Client: One leucine stands out on this target, a hydrophobic side chain on a helix directly facing the binder. The target is a sigma factor from Lactococcus lactis subsp. cremoris, possibly just one domain, and the binder is a 67-residue minibinder.

Target: MVNLKEYENKVNDYAIEITKYLISRGSQLIDAEDAVQDTLVKILSLDIFIEPDKLRAFMYRTSIRTYINSYNRSKHYQKIIANCKMKLATLRE

Starting binder: NDEDLSPQELFFKRLRKILKAAKNGEYPDLDEAIEALGLSEEDSEELRSFVKSVFGKRGYKYFKLNN

Modelled complex:
């Protein structure tokens, strides 16, 4: 059983961490926040519960994939996308 | 059965229902979506608090979080 307040805190902490990560890779704040929000909606809308010890990796993977899908067509974002793809490779395990 | 769910499981089931309804455009804001569930004041506040905590700073793009 997961403590709801602890789960809420972890979700919020990881959302901040991932937002900062995307910004550190060159993303604008609004684009990073948009990708993270889409991730939160996906995780919380799932028919299955993502346990806390899997949550960080799942949120990272989903956020990076969402960011790439949203901006893949723009050359302005290609450097950011390339760097984020390297992160995805480290999160598969 | 809802009756077999732990309080935590029931909370997330209700949360998923609210978020899916919002994505489908069924309600104009969070309060309307929660009210539609017909919950006690305590259970409604638990959902509202969680949603505002997780989405409040960035806003939920499918409906307004109340001010």
């Amino acid at each position: 059983m997961v403590n709801l307040k602890e789960y809420e805190n972890k979700v919020n902490d990881y959302a901040i961490e991932i937002t900062k990560y995307l910004i550190s890779r060159g993303s604008q704040l609004i684009d990073a926040e948009d990708a993270v929000q889409d991730t939160l909606v996906k995780i919380l809308s799932l028919d299955i519960f993502i346990e806390p010890d899997k949550l960080r990796a799942f949120m990272y993977r989903t956020s990076i994939r969402t960011y790439i899908n949203s901006y893949n067509r723009s050359k302005h974002y290609q450097k950011i996308i390339a760097n984020c793809k390297m992160k995805l490779a480290t999160l598969r395990e | 059965n809802d009756e077999d769910l732990s309080p935590q499981e029931l909370f997330f089931k209700r949360l998923r229902k609210i978020l899916k309804a919002a994505k489908n455009g069924e309600y104009p804001d969070l309060d309307e979506a929660i009210e539609a569930l017909g919950l006690s004041e305590e259970d409604s506040e638990e959902l509202r608090s969680f949603v505002k905590s997780v989405f409040g700073k960035r806003g939920y793009k499918y409906f307004k979080l109340n001010n």

Consultant: That is the target's Leu44, which lies against the binder's first and third helices. All the structures and binding effects we discuss come from prediction, with no laboratory measurement behind them.

Client: What happens on changing the binder's arginine 58 to phenylalanine?

Consultant: It comes out ahead in the prediction and becomes the baseline, the best design so far. In the loop after helix 3, arginine met only the target's Glu33. Phenylalanine also reaches the target's Val36, Gln37 and Leu40, so a ring probably suits this partly hydrophobic patch better than a charge.

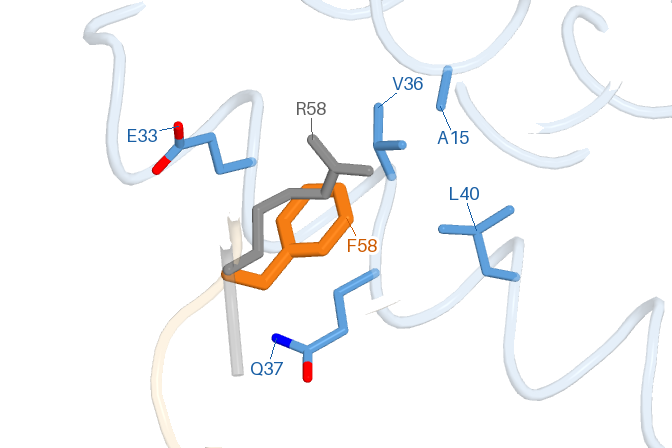
Arginine 58 to phenylalanine near target Glu33, Val36, Gln37 and Leu40, with the old side chain gray, the new orange and the target blue. Each close-up shows one of several predicted models, with close polar atoms joined by dashes; the text counts only contacts that most of the models share.

Client: And phenylalanine 55 to leucine, in helix 3?

Consultant: That is predicted to be harmful. The ring spanned the target's Gln37, Leu40, Val41 and Leu44, while leucine keeps only Leu40. It seems too small to cover this surface.

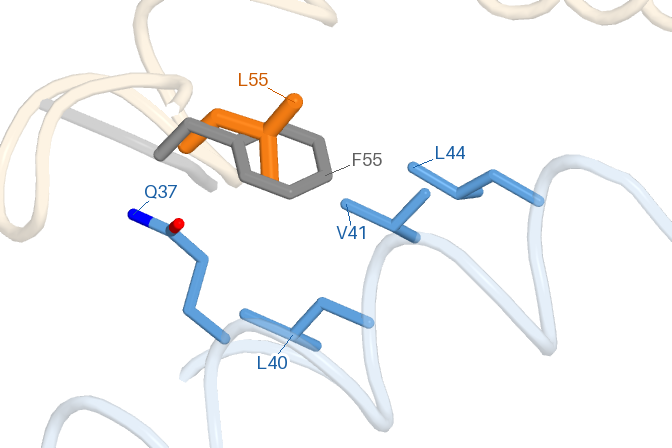
Phenylalanine 55 to leucine, with target Gln37, Leu40, Val41 and Leu44.

Client: What about leucine 15 to isoleucine, in helix 1?

Consultant: The replacement comes out behind in the prediction. Both side chains touch the target's Leu44, so that contact doesn't explain it. Elsewhere there are gains and losses, including loss of the salt bridge from binder Lys20 to target Asp47.

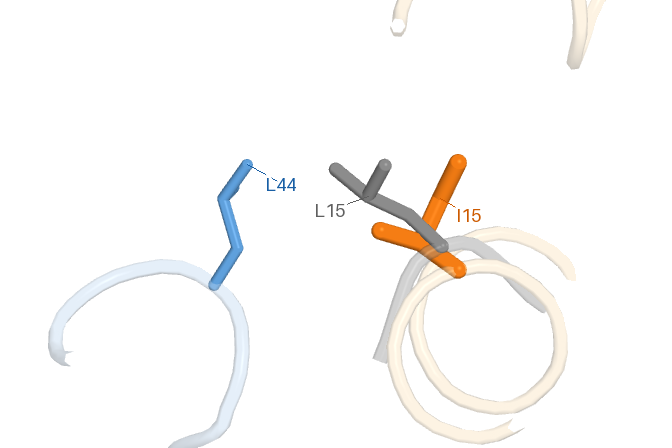
Leucine 15 to isoleucine, with target Leu44.

Client: How does lysine 57 to proline fare?

Consultant: Far behind the baseline in the prediction. This loop lysine hydrogen-bonded to the target's Asn12, and proline makes no lasting contact. Its rigid ring may also distort the loop, as binder Tyr62 loses target Val41.

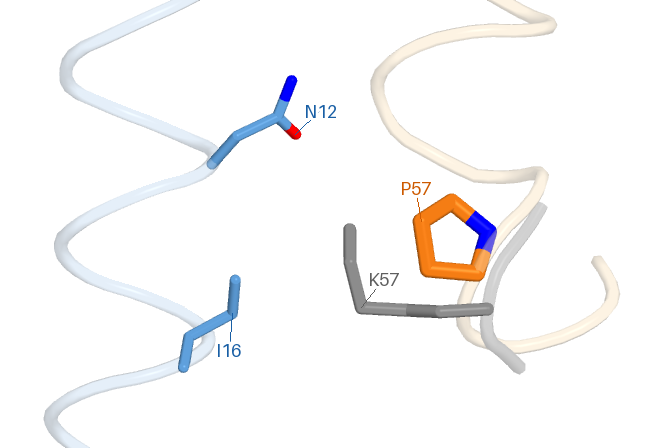
Lysine 57 to proline, with target Asn12 and Ile16.

Client: Suppose we change leucine 19 to arginine.

Consultant: It is predicted to be very harmful. From helix 1, leucine rested against the target's Leu44; with arginine, the complex cannot be modelled reliably. Burying a charge against that leucine is the likely problem.

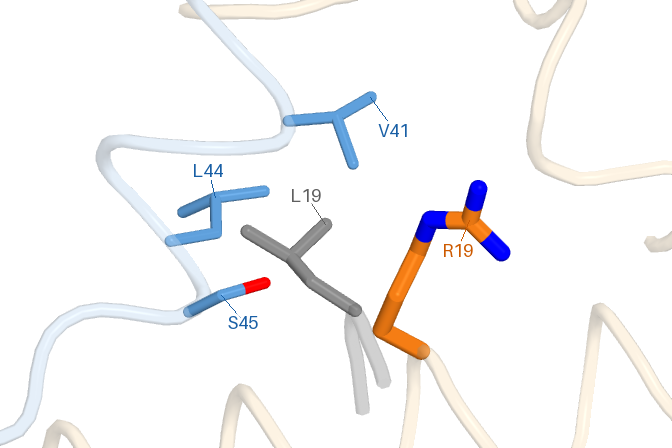
Leucine 19 to arginine, with target Val41, Leu44 and Ser45.

Client: And phenylalanine 50 to methionine?

Consultant: This round comes out far behind in the prediction. The helix 3 ring lay against the target's Leu4 and Glu8, and the variant has no dependable placement. Methionine is hydrophobic too, so the ring's bulk and rigidity may be what counts.

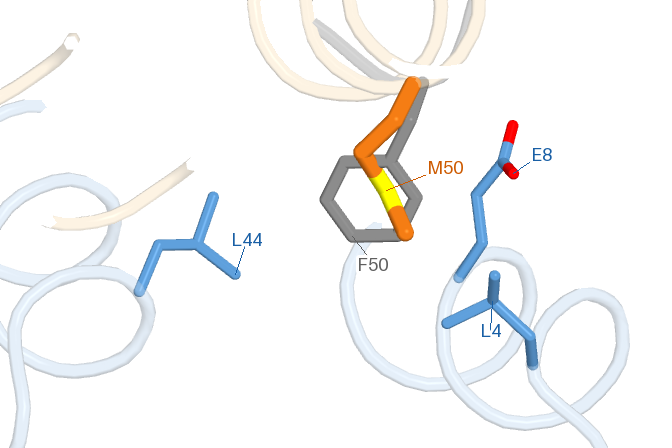
Phenylalanine 50 to methionine, with target Leu4, Glu8 and Leu44.

Client: What does lysine 20 to arginine do?

Consultant: It is predicted to be harmless but no improvement, so the baseline stays. Either positive side chain reaches from helix 1 to the target's Ser45 and forms a salt bridge with Asp47. Arginine adds a hydrogen bond to the Ser45 backbone, without evident benefit.

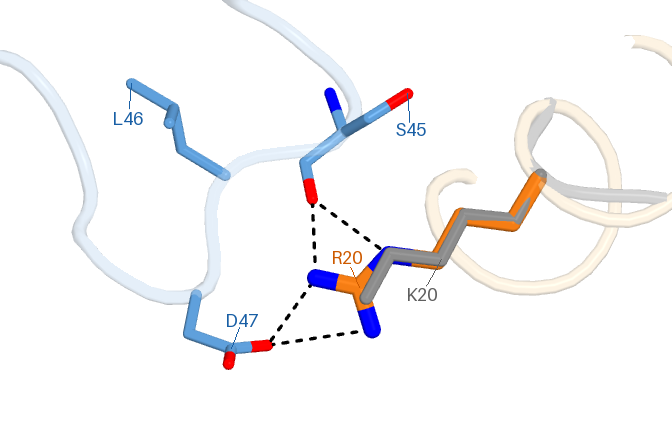
Lysine 20 to arginine, with target Ser45, Leu46 and Asp47.

Client: Take phenylalanine 11 to alanine, arginine 16 to alanine, leucine 19 to methionine and glutamate 46 to histidine together.

Consultant: The set is predicted to be severely harmful, leaving no trustworthy complex. Binder Phe11 and Glu46 touched target Leu4, binder Arg16 met target Ser45, Leu46 and Asp47, and binder Leu19 touched target Leu44. The alanines strip much of helix 1's contact surface, but no single replacement can be blamed.

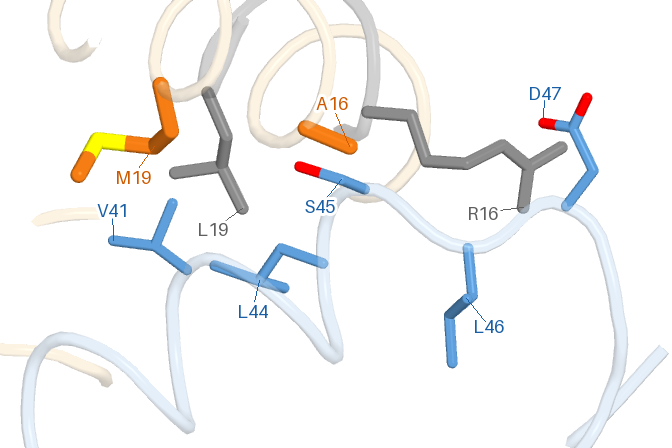
Arginine 16 to alanine and leucine 19 to methionine, with target Val41 and Leu44 through Asp47.

Client: How about glycine 59 to leucine, in the loop?

Consultant: The prediction puts it behind. Glycine just grazed the target's Gln37; leucine finds no regular partner, and binder Val54 loses target Leu40. The loop may need a backbone shape that glycine adopts more easily.

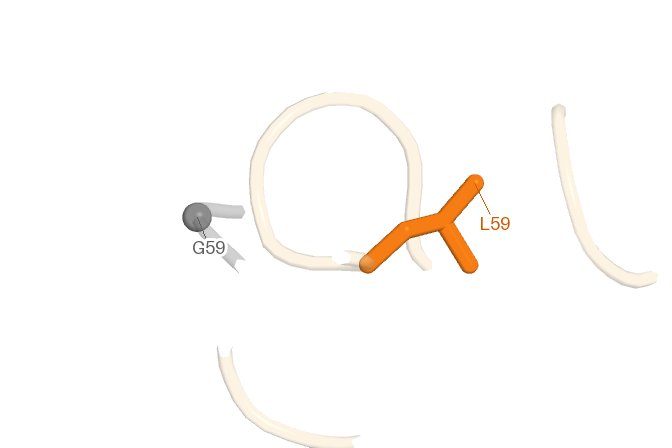
Glycine 59 to leucine, with the old binder overlaid on the new pose and no target residue close enough to draw.

Client: And valine 54 to glutamate?

Consultant: That lands far behind in the prediction. Valine, in helix 3, nestled against the target's Val11 and Leu40, whereas the variant's position is uncertain. Those hydrophobic neighbors presumably cannot compensate for taking a carboxylate out of water.

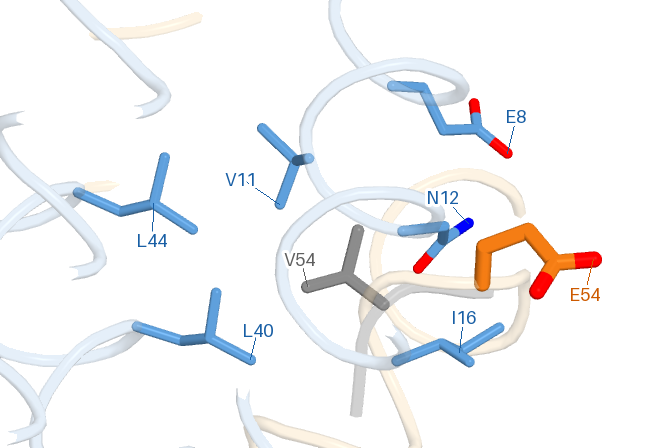
Valine 54 to glutamate, overlaid on the earlier design's pose, with target Glu8, Val11, Asn12, Leu40 and Leu44.

Client: What of serine 6 to threonine?

Consultant: It is predicted to be neutral, and is not kept. Serine, in the loop before helix 1, only brushed the target's Met1, and threonine has no persistent contact. Little seems to depend on this edge.

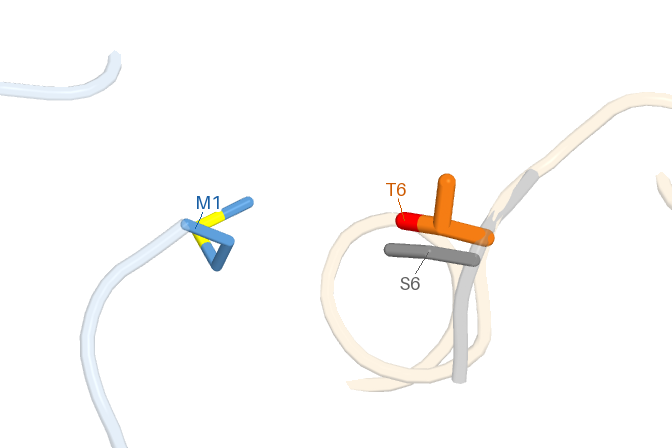
Serine 6 to threonine, with target Met1.

Client: Now combine glutamine 8 to methionine, lysine 20 to glutamate, valine 54 to leucine and tyrosine 62 to phenylalanine.

Consultant: Together they come out far behind in the prediction, without a credible arrangement. Binder Gln8 touched target Met1. Glutamate at 20 could repel target Asp47, leucine at 54 could crowd target Val11 and Leu40, and phenylalanine at 62 lacks the hydroxyl for hydrogen bonding to target Asp38. Their effects cannot be separated.

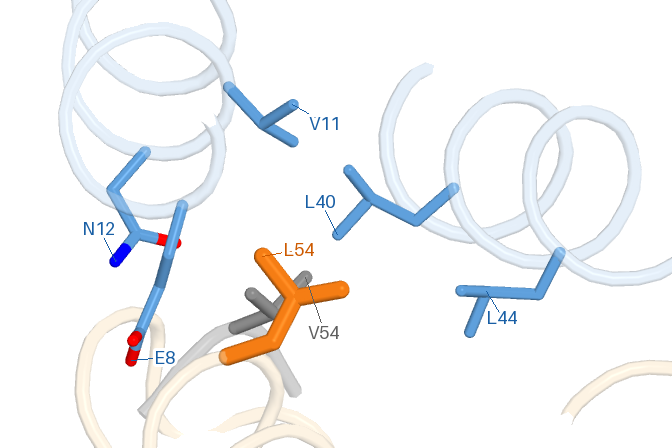
Valine 54 to leucine, with target Glu8, Val11, Asn12, Leu40 and Leu44.

Client: Consider lysine 20 to glutamine, tyrosine 27 to lysine, serine 49 to methionine and valine 51 to leucine.

Consultant: The combination is predicted to be helpful, and all four join the baseline. Gln20 gives up the target's Ser45 and Asp47, so that salt bridge appears dispensable. Loop position 27 and helix 3 position 51 have no stable target contact before or after, while Met49 newly skims target Glu8. Binder Phe50 gains target Tyr7 and Leu44, perhaps because helix 3 settles better, but no replacement can take individual credit.

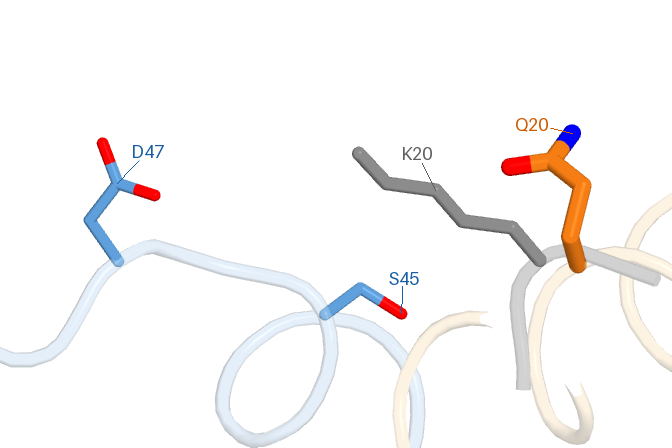
Lysine 20 to glutamine, with target Ser45 and Asp47.

Client: What about phenylalanine 12 to glycine, phenylalanine 50 to leucine, serine 53 to phenylalanine and lysine 61 to arginine?

Consultant: These are predicted to be very harmful as a group, and no convincing complex emerges. The lost rings both covered the target's Leu4 and Tyr7. Binder Ser53 hydrogen-bonded to target Glu8 and Asn12, which phenylalanine's side chain cannot do. Arginine keeps the charge that binder Lys61 offered target Asp34 and Asp38. Which loss matters most is unresolved.

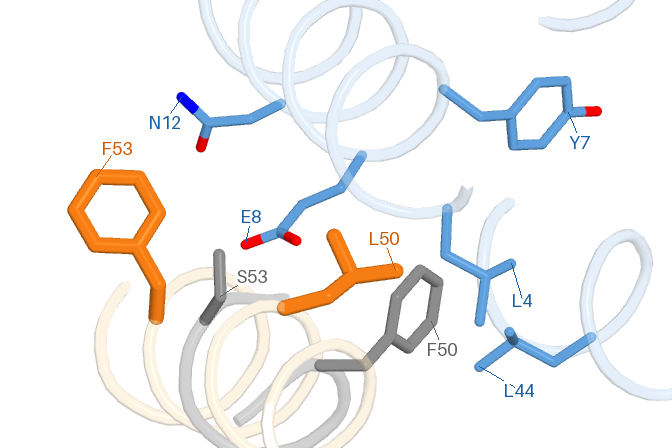
Phenylalanine 50 to leucine and serine 53 to phenylalanine, with target Leu4, Tyr7, Glu8, Asn12 and Leu44.

Client: And leucine 15 to isoleucine on the present baseline?

Consultant: This time it comes out ahead in the prediction and is kept. Isoleucine makes lighter contact with the target's Leu44, while binder Phe12 gains Leu44 and binder Phe58 gains target Gln37. The contacts don't settle why the outcome reverses, but the replacement's value apparently depends on the surrounding sequence.

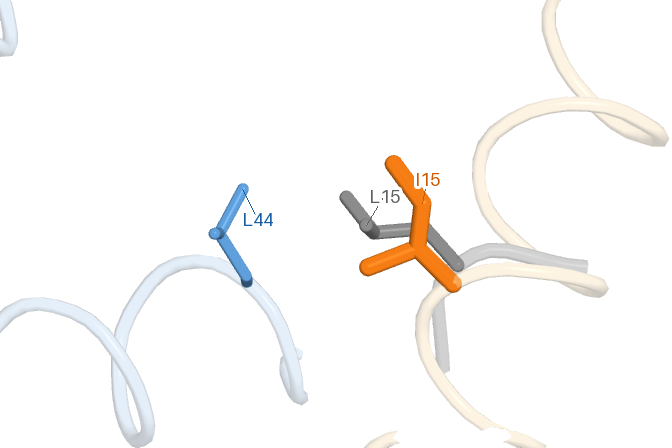
Leucine 15 to isoleucine, with target Leu44.

Client: How do arginine 16 to lysine, valine 54 to alanine, phenylalanine 58 to histidine and tyrosine 62 to lysine do together?

Consultant: They fall far behind in the prediction, with no reliable binding geometry. Binder Arg16 bonded to the target's Leu46 backbone and Asp47, and binder Tyr62 met target Gln37, Asp38 and Val41. Alanine shrinks Val54, and histidine is more polar than Phe58, which by now also covered target Ala15, Ile16 and Thr19. Lost hydrophobic contact is a plausible shared cause.

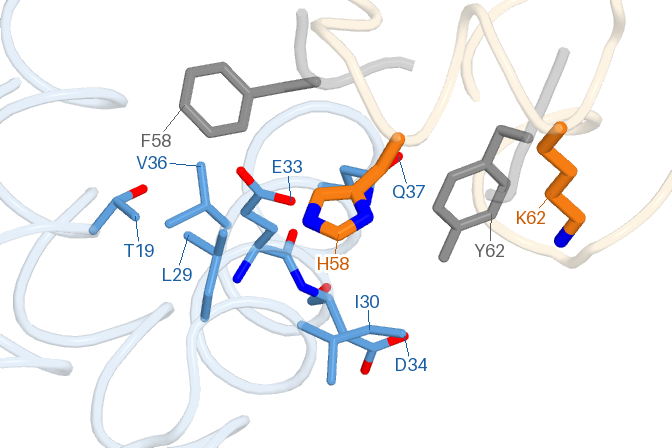
Phenylalanine 58 to histidine and tyrosine 62 to lysine, overlaid on the earlier design's pose, with target Thr19, Glu33, Asp34, Val36 and Gln37.

Client: And tyrosine 60 to asparagine?

Consultant: Asparagine is predicted to be harmful. The loop tyrosine lay along the target's Glu33 and Gln37, hydrogen-bonding to both, to Gln37 through the backbone. Asparagine merely grazes Gln37, and binder Phe58 loses target Ile16 and Thr19, suggesting that tyrosine helps position the loop.

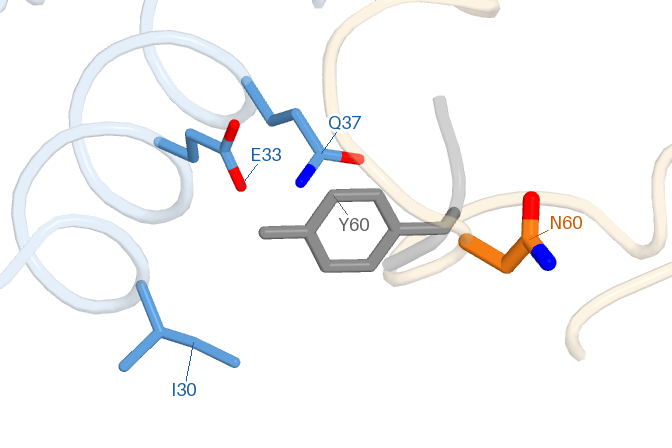
Tyrosine 60 to asparagine, with target Ile30, Glu33 and Gln37.

Client: Which design is best overall?

Consultant: The one carrying Ile15, Gln20, Lys27, Met49, Leu51 and Phe58. It comes out far ahead of the start in the prediction, with a confidently modelled interface.

Final binder: NDEDLSPQELFFKRIRKILQAAKNGEKPDLDEAIEALGLSEEDSEELRMFLKSVFGKFGYKYFKLNN

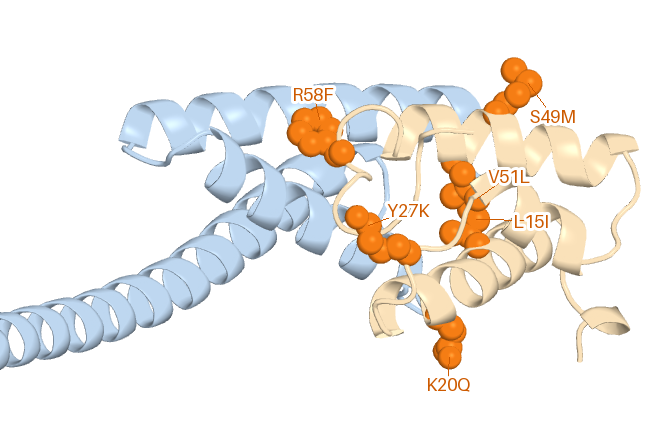
The final complex, target pale blue and binder pale orange, with side chains that differ from the start as orange spheres.

Client: So what does this target want from a binder?

Consultant: The predictions favor hydrophobic cover for the target's Leu4, Tyr7, Val11, Leu40, Val41 and Leu44. On the binder, that means phenylalanine at 50, 55 and 58, leucine at 19 and valine at 54. Phe11 and Phe12 add cover, though they are changed only in groups.

Around that core, the favored design sets binder Arg16 against target Asp47, binder Ser53 against target Glu8 and Asn12, and binder Lys61 and Tyr62 against target Asp38, again without individual tests. The predictions also favor keeping the loop's Lys57, Gly59 and Tyr60. They count against charges at 19 or 54, giving up the rings at 50, 55 or 60, proline at 57 and leucine at 59.